# Designing an antibody against a YolD-like family protein

How does an antibody grip a surface where oily side chains lie among charged ones? Burying the first kind is generally rewarded, while burying the second without a partner is costly. That is the problem posed by our target, a YolD-like family protein from Bacillales, of which this sequence may be a single domain.

Target: MQKSYTRWHGLFVSEHPSPATDEPIIDPQPLLSASERRDIHEMLAIAFERKCPVFIQSWQDRHFHYHRGTIRQIDEEQEILIYLDPFGEWPLSLNTITSVHMLE

Starting antibody variable domains: VH: QVQLQQSGAELVRPGTSVKVSCKASGYTYTISKLQWIKQRPGQGLEWIGVITPLIDRTDYNANFKGKATLTADKSSSIVYMQLSSLTSDDSAVYFCARLERVLGGVKIYWGQGTTLTVSS VL: DVVMTQTPLSLPVSLGDQASISCSSSQSILNSDGNTYLHWYLQKPGQSPKLLIYKVSNRFSGVPDRFSGSGSGTYFTLKISRVEAEDLGVYFCSQKRGNYDTFGGGTKLEIK

In silico complex, binder last:
Amino acid sequence: MQKSYTRWHGLFVSEHPSPATDEPIIDPQPLLSASERRDIHEMLAIAFERKCPVFIQSWQDRHFHYHRGTIRQIDEEQEILIYLDPFGEWPLSLNTITSVHMLE
Amino acid sequence: QVQLQQSGAELVRPGTSVKVSCKASGYTYTISKLQWIKQRPGQGLEWIGVITPLIDRTDYNANFKGKATLTADKSSSIVYMQLSSLTSDDSAVYFCARLERVLGGVKIYWGQGTTLTVSS
Amino acid sequence: DVVMTQTPLSLPVSLGDQASISCSSSQSILNSDGNTYLHWYLQKPGQSPKLLIYKVSNRFSGVPDRFSGSGSGTYFTLKISRVEAEDLGVYFCSQKRGNYDTFGGGTKLEIK
């Protein structure tokens, strides 16, 4: 057995792709109350003002996504947050955010 | 899995322009960032620029300002790179690469490359 | 602009050898947040580049522990403790400054 290429590549692509299936696995979209949305917005604003690193969960493209970084900009008019992490600046739609935690 | 499909090879004359496309194949994905990289034969990689479609932002390597223009069609998830005033120095393979932030790192989805040959 | 310079341009080795590849920057690439976004990639013939090491010394998922990165300021090193056949190809360093990446010229690791 010498298939070492697949063990250390670090890419998430199989060398033996599976046939298409009937239905892909999806994460159900959470239902957030108005109160929960307000709490998220308030926590984002506090973290931005304090320059406190955050851990953010979002739901988009039928899956949860996770973000860790420092908030660089909150644009309420366009409903977009920009955060900085080790790989640069990333945009995130505010309406996709499902939870926020300050990391300090 | 996500694959990027780039438009096909181009053979063009000096002084013209060319537009290369980059599209996610399979099911639809939100493009967070997409960057373009030039590789001339036997030479290293040259970063051209990045487009962040959600906020209509482009950032360019100074060496490519005026040469490259990045645009996006958000409704179809296609990104374009236009190269203008072509010379033989523009002959290269051009890669697009989509960046997706995940825990522990960044997933990088490379296109297959588009070969551009500028010939008089 | 930051210029990244790699040495050597070509590194012939025998399998099992230790290999060392250097990357220097024309100015410090230490970010104001205290991080250095210096990465290493491997490009095999006919393939796109693949990430090996990020932020100087962190191995990407699935990368064997025979790869290690080190350095600070303007000088950085990638080491391979025991070269295997699948390690052959061209190695690139890169740096990220905001949304801007620059790459070194590459180092070809090949059998002598």
């Amino acid at each position: 057995m010498q298939k070492s290429y697949t063990r250390w590549h670090g890419l998430f692509v199989s060398e033996h792709p599976s046939p298409a299936t009937d239905e892909p696995i999806i994460d159900p979209q959470p239902l957030l109350s108005a109160s929960e949305r307000r709490d998220i917005h308030e926590m984002l604003a506090i973290a931005f003002e304090r320059k406190c690193p955050v851990f953010i969960q979002s739901w988009q493209d039928r899956h949860f996504h996770y973000h860790r970084g420092t908030i660089r900009q909150i644009d309420e008019e366009q409903e977009i947050l920009i955060y900085l992490d080790p790989f640069g600046e990333w945009p995130l739609s505010l309406n996709t955010i499902t939870s926020v935690h300050m990391l300090e | 899995q996500v694959q990027l499909q780039q438009s096909g090879a181009e053979l063009v004359r000096p002084g013209t322009s060319v537009k290369v496309s980059c599209k996610a194949s399979g099911y639809t994905y939100t493009i967070s960032k997409l960057q373009w990289i030039k590789q001339r034969p036997g030479q290293g990689l040259e970063w051209i620029g990045v487009i962040t479609p959600l906020i209509d932002r482009t950032d360019y390597n100074a060496n490519f300002k005026g040469k490259a223009t990045l645009t996006a069609d958000k409704s179809s998830s296609i990104v374009y790179m236009q190269l203008s005033s072509l010379t033989s120095d523009d002959s290269a393979v051009y890669f697009c690469a989509r960046l997706e932030r995940v825990l522990g790192g960044v997933k990088i989805y490379w296109g297959q490359g588009t070969t551009l040959t500028v010939s008089s | 602009d930051v210029v990244m310079t790699q040495t050597p341009l070509s590194l012939p080795v025998s399998l099992g050898d230790q290999a060392s590849i250097s990357c220097s920057s024309s100015q410090s690439i230490l970010n104001s947040d205290g991080n250095t976004y210096l990465h290493w990639y491997l490009q095999k013939p006919g393939q796109s580049p693949k990430l090996l090491i990020y932020k100087v010394s962190n191995r990407f998922s699935g990368v064997p522990d025979r790869f290690s990165g080190s350095g600070s300021g303007t000088y950085f090193t990638l080491k391979i403790s025991r070269v295997e056949a699948e390690d052959l190809g061209v190695y690139f360093c890169s740096q990220k400054r905001g949304n801007y990446d620059t790459f070194g010229g590459g180092t070809k690791l090949e059998i002598k």

The structures and outcomes here are all computed predictions, and none has been checked by experiment. H: marks the heavy chain, L: marks the light chain, and residues without a prefix belong to the target. Numbering runs sequentially along each chain. The CDRs are the antibody's binding loops.

At the start, the heavy loops gather around Trp90 and Pro91 on a target strand, and both chains meet the neighboring loop at Pro86 and Phe87. H:Arg101 pairs with Asp85, and H:Arg57 with Glu89. Each round edits the current lead and is compared with it.

1. If the binder carried H:threonine 52 to isoleucine and H:glycine 105 to tyrosine, would its predicted binding get stronger? Yes, it would. In CDR-H2, threonine touches Pro91, and isoleucine reaches Glu89 as well, plausibly offering a better nonpolar surface. In CDR-H3, glycine grazes Phe87, while tyrosine finds no lasting partner. The antibody shifts, gaining backbone hydrogen bonds from H:Lys33 to Phe87 and L:Gly98 to Pro86, but losing the bonds from H:Thr30 to Asp61. Neither edit can take sole credit, and both enter the current lead.

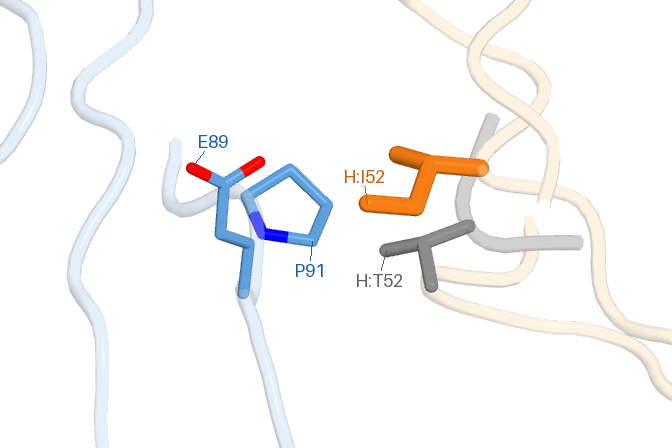
H:threonine 52 to isoleucine beside Glu89 and Pro91, with the old side chain gray, the new one orange and the target's residues blue. Here and below, any dashes link polar atoms that lie close in one sampled model; the text counts only contacts that most of the models share.

2. How would L:lysine 96 to tryptophan, L:glycine 98 to serine and L:asparagine 99 to leucine change the interaction? They are predicted to weaken it greatly. All three lie in CDR-L3. Tryptophan meets Phe87 as lysine does, and leucine, like asparagine, only brushes the target. Serine lacks glycine's backbone bond to Pro86. That loss may matter, as may the added bulk, but the edits cannot be separated.

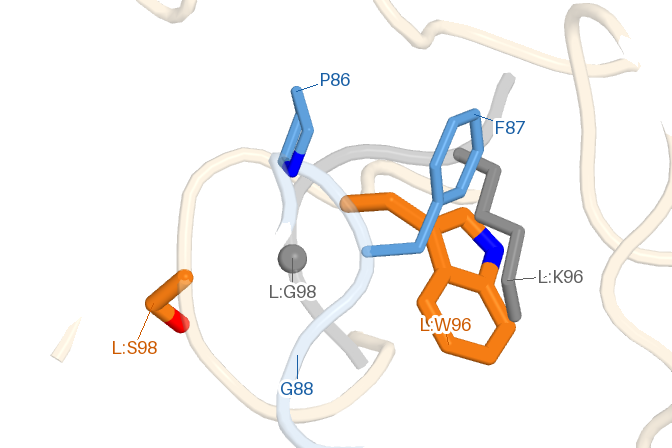
L:glycine 98 to serine and L:lysine 96 to tryptophan near Pro86, Phe87 and Gly88.

3. Where does H:lysine 33 to tyrosine belong: stronger binder, weaker binder or no change? It is a much weaker binder by prediction. This CDR-H1 lysine lies against Trp90 and donates hydrogen bonds to the backbone of Phe87 and Glu89. With tyrosine, no reliable binding arrangement emerges. A rigid ring probably cannot replace a flexible chain whose charged tip reaches backbone oxygens.

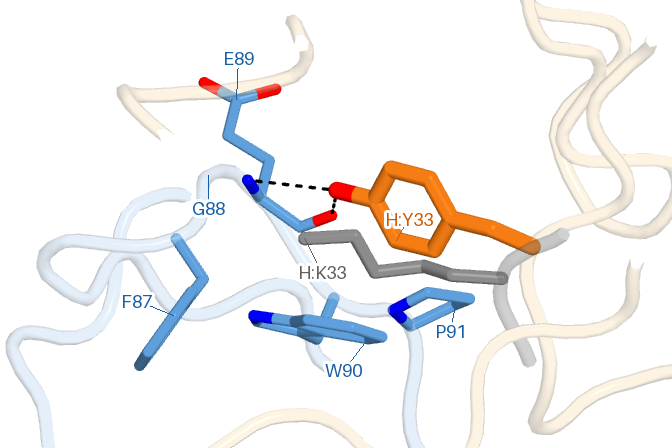
H:lysine 33 to tyrosine beside the target stretch from Phe87 to Pro91.

4. With H:leucine 54 to tyrosine, would predicted binding get stronger? Yes, and the edit joins the current lead. Both side chains rest against Ile80 from CDR-H2, and the antibody moves somewhat. The broader ring may cover Ile80 better in this arrangement, though no new contact explains the gain.

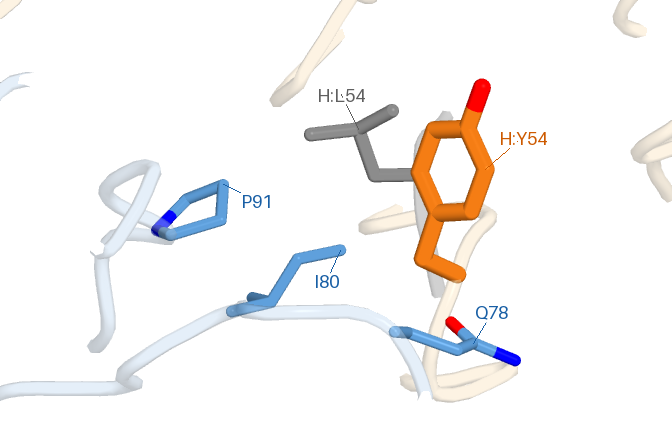
H:leucine 54 to tyrosine near Gln78, Ile80 and Pro91.

5. What would H:isoleucine 52 to glutamate and H:isoleucine 55 to histidine do to the interaction? They are expected to weaken it sharply. H:Ile52 lies against Glu89 and Pro91, and H:Ile55 against Ile82. With both replaced, the complex has no dependable placement. Glutamate could repel Glu89, and either edit makes an oily contact more polar.

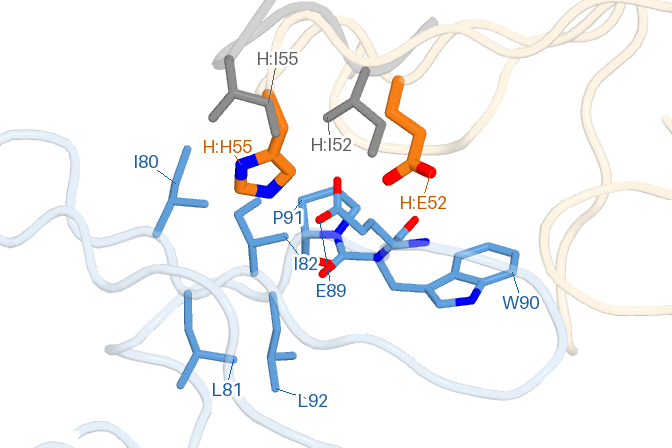
H:isoleucine 55 to histidine and H:isoleucine 52 to glutamate near Ile80, Ile82, Glu89 and Pro91.

6. Is a design with H:tyrosine 54 to phenylalanine and H:valine 106 to methionine stronger, weaker or unchanged? It is predicted to be far weaker. Phenylalanine still meets Ile80, and methionine, in CDR-H3, keeps valine's partners Phe87 and Trp90. The contacts leave the drop unexplained, although the missing hydroxyl or the longer side chain could underlie a shift in the antibody's position.

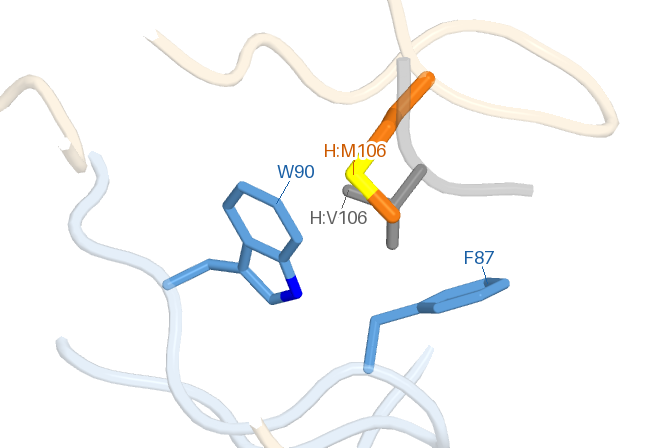
H:valine 106 to methionine beside Phe87 and Trp90.

7. Would H:serine 32 to isoleucine and L:asparagine 99 to leucine strengthen binding? No, modelled binding falls steeply instead. Serine in CDR-H1 touches Pro91, and asparagine skims Phe87 and Gly88, but neither replacement stays in contact. H:Lys33 also loses its bond to the Phe87 backbone. Extra hydrophobic bulk seems little use when it does not land on the target.

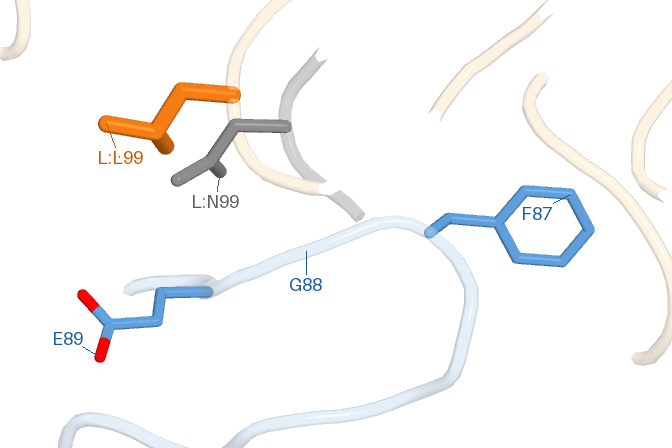
L:asparagine 99 to leucine near Phe87, Gly88 and Glu89.

8. How would H:threonine 28 to aspartate, H:tyrosine 54 to lysine and L:tyrosine 37 to phenylalanine change the interaction? They would weaken it, the prediction says. Threonine in CDR-H1 grazes Asp61, whereas aspartate has no settled contact, perhaps because like charges repel. Lysine keeps Ile80 and adds Gln78, and phenylalanine keeps the CDR-L1 contact with Phe87. H:Ile52 slips off Glu89. No single edit can be blamed.

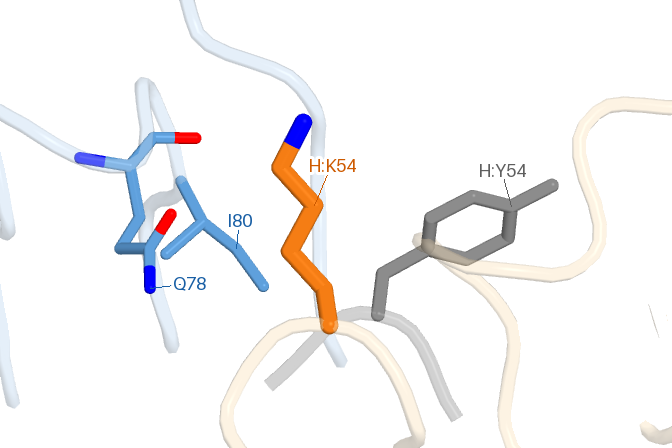
H:tyrosine 54 to lysine beside Gln78 and Ile80.

9. Which bin takes H:tyrosine 29 to asparagine, H:leucine 99 to tyrosine and L:tyrosine 37 to threonine: stronger, weaker or no change? Weaker, by a wide predicted margin. H:29 in CDR-H1 trades a glancing touch on Gln60 for one on Asp61. H:99 in CDR-H3 adds Phe87 to its Trp90 contact, and L:37 moves from Phe87 to Pro86. Meanwhile H:Ile52 leaves Glu89, H:Ile55 leaves Ile82 and H:Arg101 lies less closely against Asp85. The new contacts apparently do not repay the disturbance.

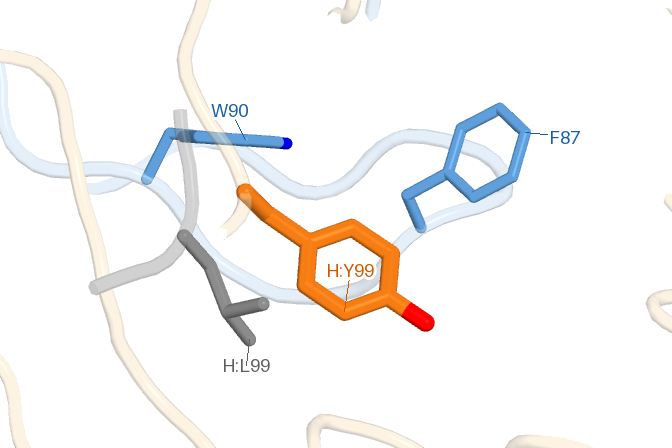
H:leucine 99 to tyrosine beside Phe87 and Trp90.

10. If the binder carried H:arginine 101 to methionine, would it bind more strongly? No, it is predicted to bind far more weakly. This CDR-H3 arginine lies along Phe87 and Trp90 and forms a salt bridge with Asp85. Methionine keeps only Trp90. In this arrangement, the charge pair and the wider contact appear to be important.

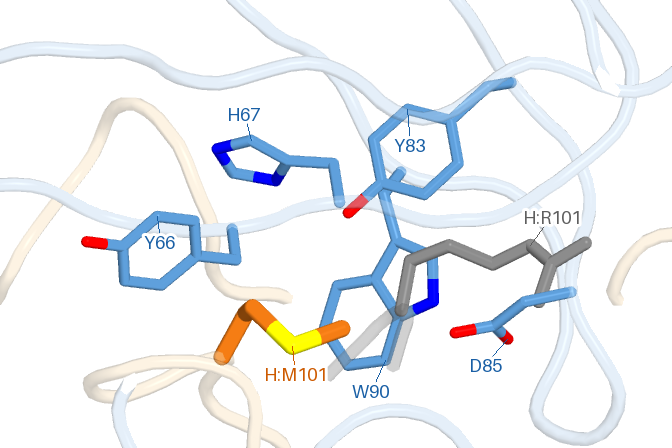
H:arginine 101 to methionine among Tyr66, Tyr83, Asp85 and Trp90.

11. What follows from H:glutamate 100 to arginine, H:valine 106 to glutamate and L:glycine 98 to aspartate? The computed interaction weakens greatly. In CDR-H3, arginine forms a hydrogen bond to His65, which glutamate only brushes. H:Glu106 keeps valine's contacts, but sets a charge against Phe87 and Trp90, where shedding water is probably costly. L:Asp98 lacks glycine's backbone bond to Pro86.

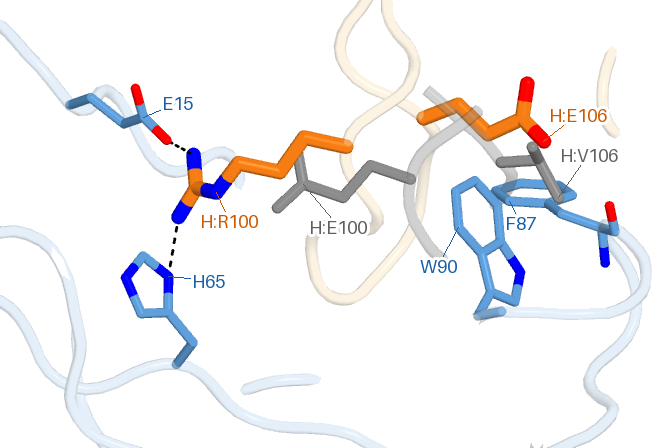
H:glutamate 100 to arginine and H:valine 106 to glutamate near His65, Phe87 and Trp90.

12. Where does L:glycine 98 to aspartate fall on its own: stronger, weaker or no change? There is essentially no predicted change, and the current lead stays. This time the bond to Pro86 survives, since it uses backbone atoms that aspartate also has. The previous round's loss therefore probably involves the heavy-chain edits.

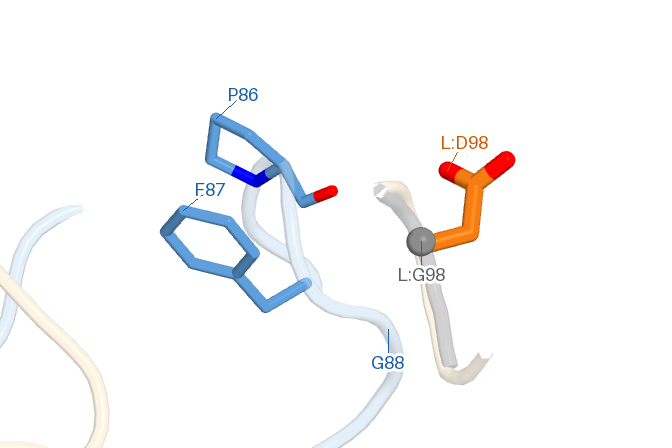
L:glycine 98 to aspartate beside Pro86, Phe87 and Gly88.

13. Would H:arginine 101 to valine with L:glycine 98 to valine make binding stronger? No, predicted binding is much weaker. H:Val101 retains Trp90 but gives up Phe87 and the Asp85 salt bridge. L:Val98 exchanges the Pro86 bond for contact with Phe87. New light-chain contacts elsewhere do not compensate. The result echoes round 10, though either edit may contribute.

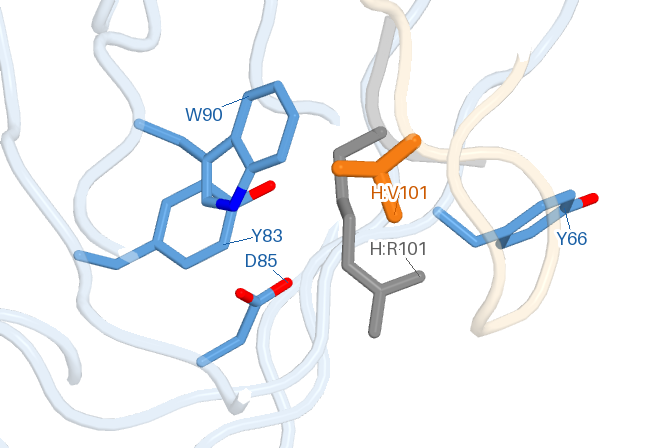
H:arginine 101 to valine among Tyr66, Tyr83, Asp85 and Trp90.

14. How would H:tyrosine 54 to leucine, H:arginine 101 to methionine and H:lysine 107 to arginine change the interaction? They are predicted to strengthen it greatly, and all three pass into the current lead. The antibody now sits differently. H:Leu54 meets Pro91 where tyrosine meets Ile80, and H:Met101 again keeps only Trp90. Neither residue at H:107, in CDR-H3, holds a steady contact. The local contacts do not explain the gain: one edit undoes round 4, and another is harmful alone in round 10. The combination seems to favor a placement that can do without the Asp85 salt bridge, but H:Arg107 is never tested alone and cannot simply be credited.

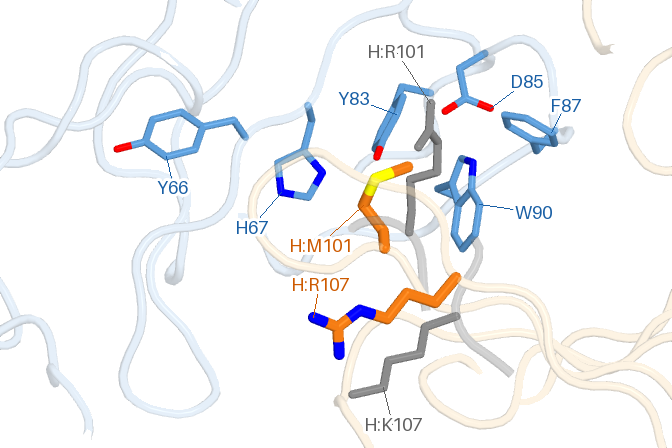
H:arginine 101 to methionine and H:lysine 107 to arginine, with Tyr66, Asp85, Phe87 and Trp90.

15. Do H:tyrosine 29 to lysine, H:isoleucine 31 to valine and L:tyrosine 37 to phenylalanine give a stronger binder, a weaker one or no change? A weaker one is predicted. In the new placement, H:Tyr29 rests on Asp61 and His65, and H:Ile31 on Trp90, Pro91 and Leu92. Both replacements disengage, and H:Thr30 loses the hydrogen bonds to Asp61 that it has in the current lead. L:Phe37 keeps Leu84, Asp85 and Pro86, so the loosening of CDR-H1 is the likelier cause.

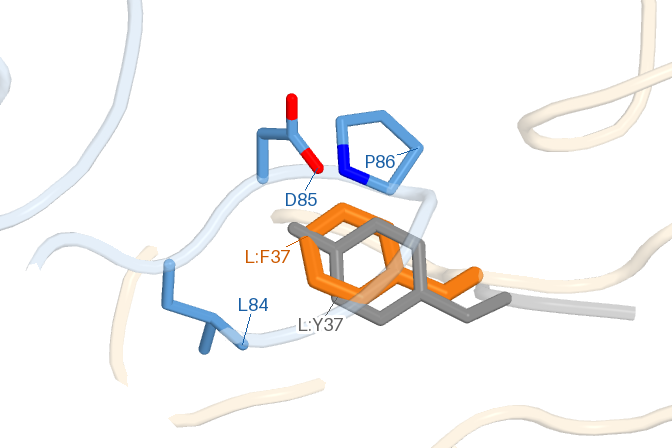
L:tyrosine 37 to phenylalanine beside Leu84, Asp85 and Pro86.

16. If the binder carried H:isoleucine 52 to leucine and L:tyrosine 54 to phenylalanine, would binding strengthen? No, it is expected to weaken severely. Leucine still touches Pro91, while the framework ring at L:54 moves from Phe87 to Pro86. As the antibody shifts, H:Tyr29 loses Asp61 and H:Ile31 loses Leu92. Even conservative edits, a moved branch and a missing hydroxyl, seem able to unsettle other loops.

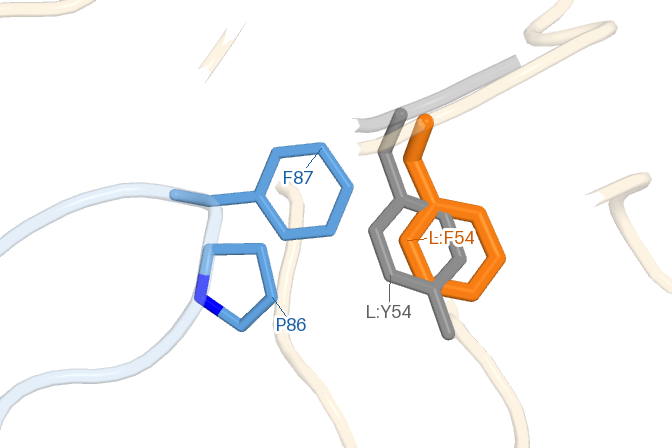
L:tyrosine 54 to phenylalanine beside Pro86 and Phe87.

17. How would H:tyrosine 29 to arginine and H:methionine 101 to threonine change the interaction? They would weaken it greatly in the prediction. Tyrosine's contacts with Asp61 and His65 and methionine's with Trp90 give way to a complex that cannot be placed with any certainty. Arginine may be a poor substitute for the ring despite the nearby acid, and threonine may be too short to reach Trp90.

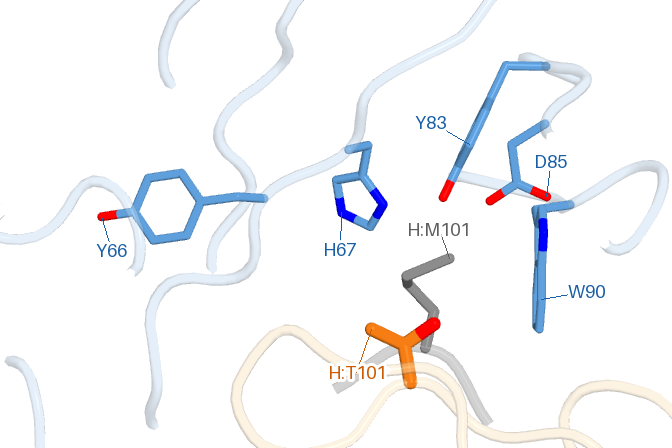
H:methionine 101 to threonine among Tyr66, Tyr83, Asp85 and Trp90.

The best design overall comes from round 14. It is predicted to bind far better than the start, with a confidently modelled interface. It differs from the start by H:threonine 52 to isoleucine, H:arginine 101 to methionine, H:glycine 105 to tyrosine and H:lysine 107 to arginine.

Final design: VH: QVQLQQSGAELVRPGTSVKVSCKASGYTYTISKLQWIKQRPGQGLEWIGVIIPLIDRTDYNANFKGKATLTADKSSSIVYMQLSSLTSDDSAVYFCARLEMVLGYVRIYWGQGTTLTVSS VL: DVVMTQTPLSLPVSLGDQASISCSSSQSILNSDGNTYLHWYLQKPGQSPKLLIYKVSNRFSGVPDRFSGSGSGTYFTLKISRVEAEDLGVYFCSQKRGNYDTFGGGTKLEIK

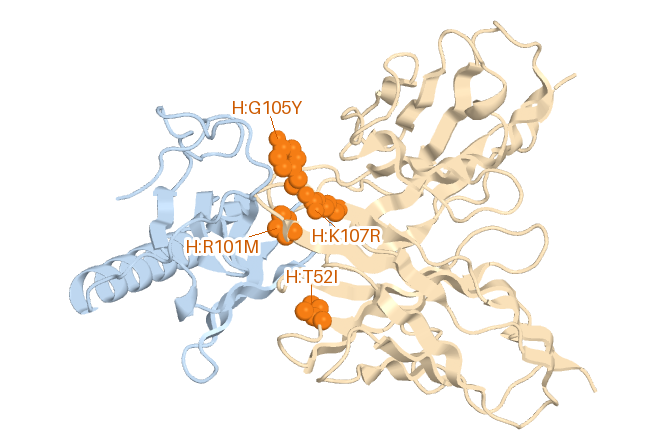
The whole final complex, with the target pale blue, the binder pale orange and the side chains that differ from the start as orange spheres.

So what does this target want? The predictions favor nonpolar cover for Phe87, Trp90 and Pro91. H:Ile31, H:Leu99, H:Met101 and H:Val106 surround Trp90. H:Ile52, H:Leu54 and H:Ile55 cover Pro91, with the last also reaching Ile80. H:Val106, H:Ile108, L:Leu51, L:Tyr54 and L:Lys96 enclose Phe87, while the rings of L:Tyr37 and H:Tyr105 meet Pro86 and Trp8, respectively.

They also favor well-placed polar partners. The clearest is a long, flexible donor at H:33 for the backbone of Phe87 and Glu89. H:Arg57 pairs with Glu89, L:His39 and L:Asn99 bond to the same stretch of backbone, and H:Thr30 holds Asp61 beside the ring of H:Tyr29.

The predictions disfavor tyrosine at H:33 and, on the evidence of combined edits, acids at H:52 or H:106, loosening CDR-H1 and altering the shape of snug nonpolar contacts. The preferred residues at H:54 and H:101 depend on their company: tyrosine and arginine are favored in the earlier placement, leucine and methionine in the final one, where they come together with H:Arg107.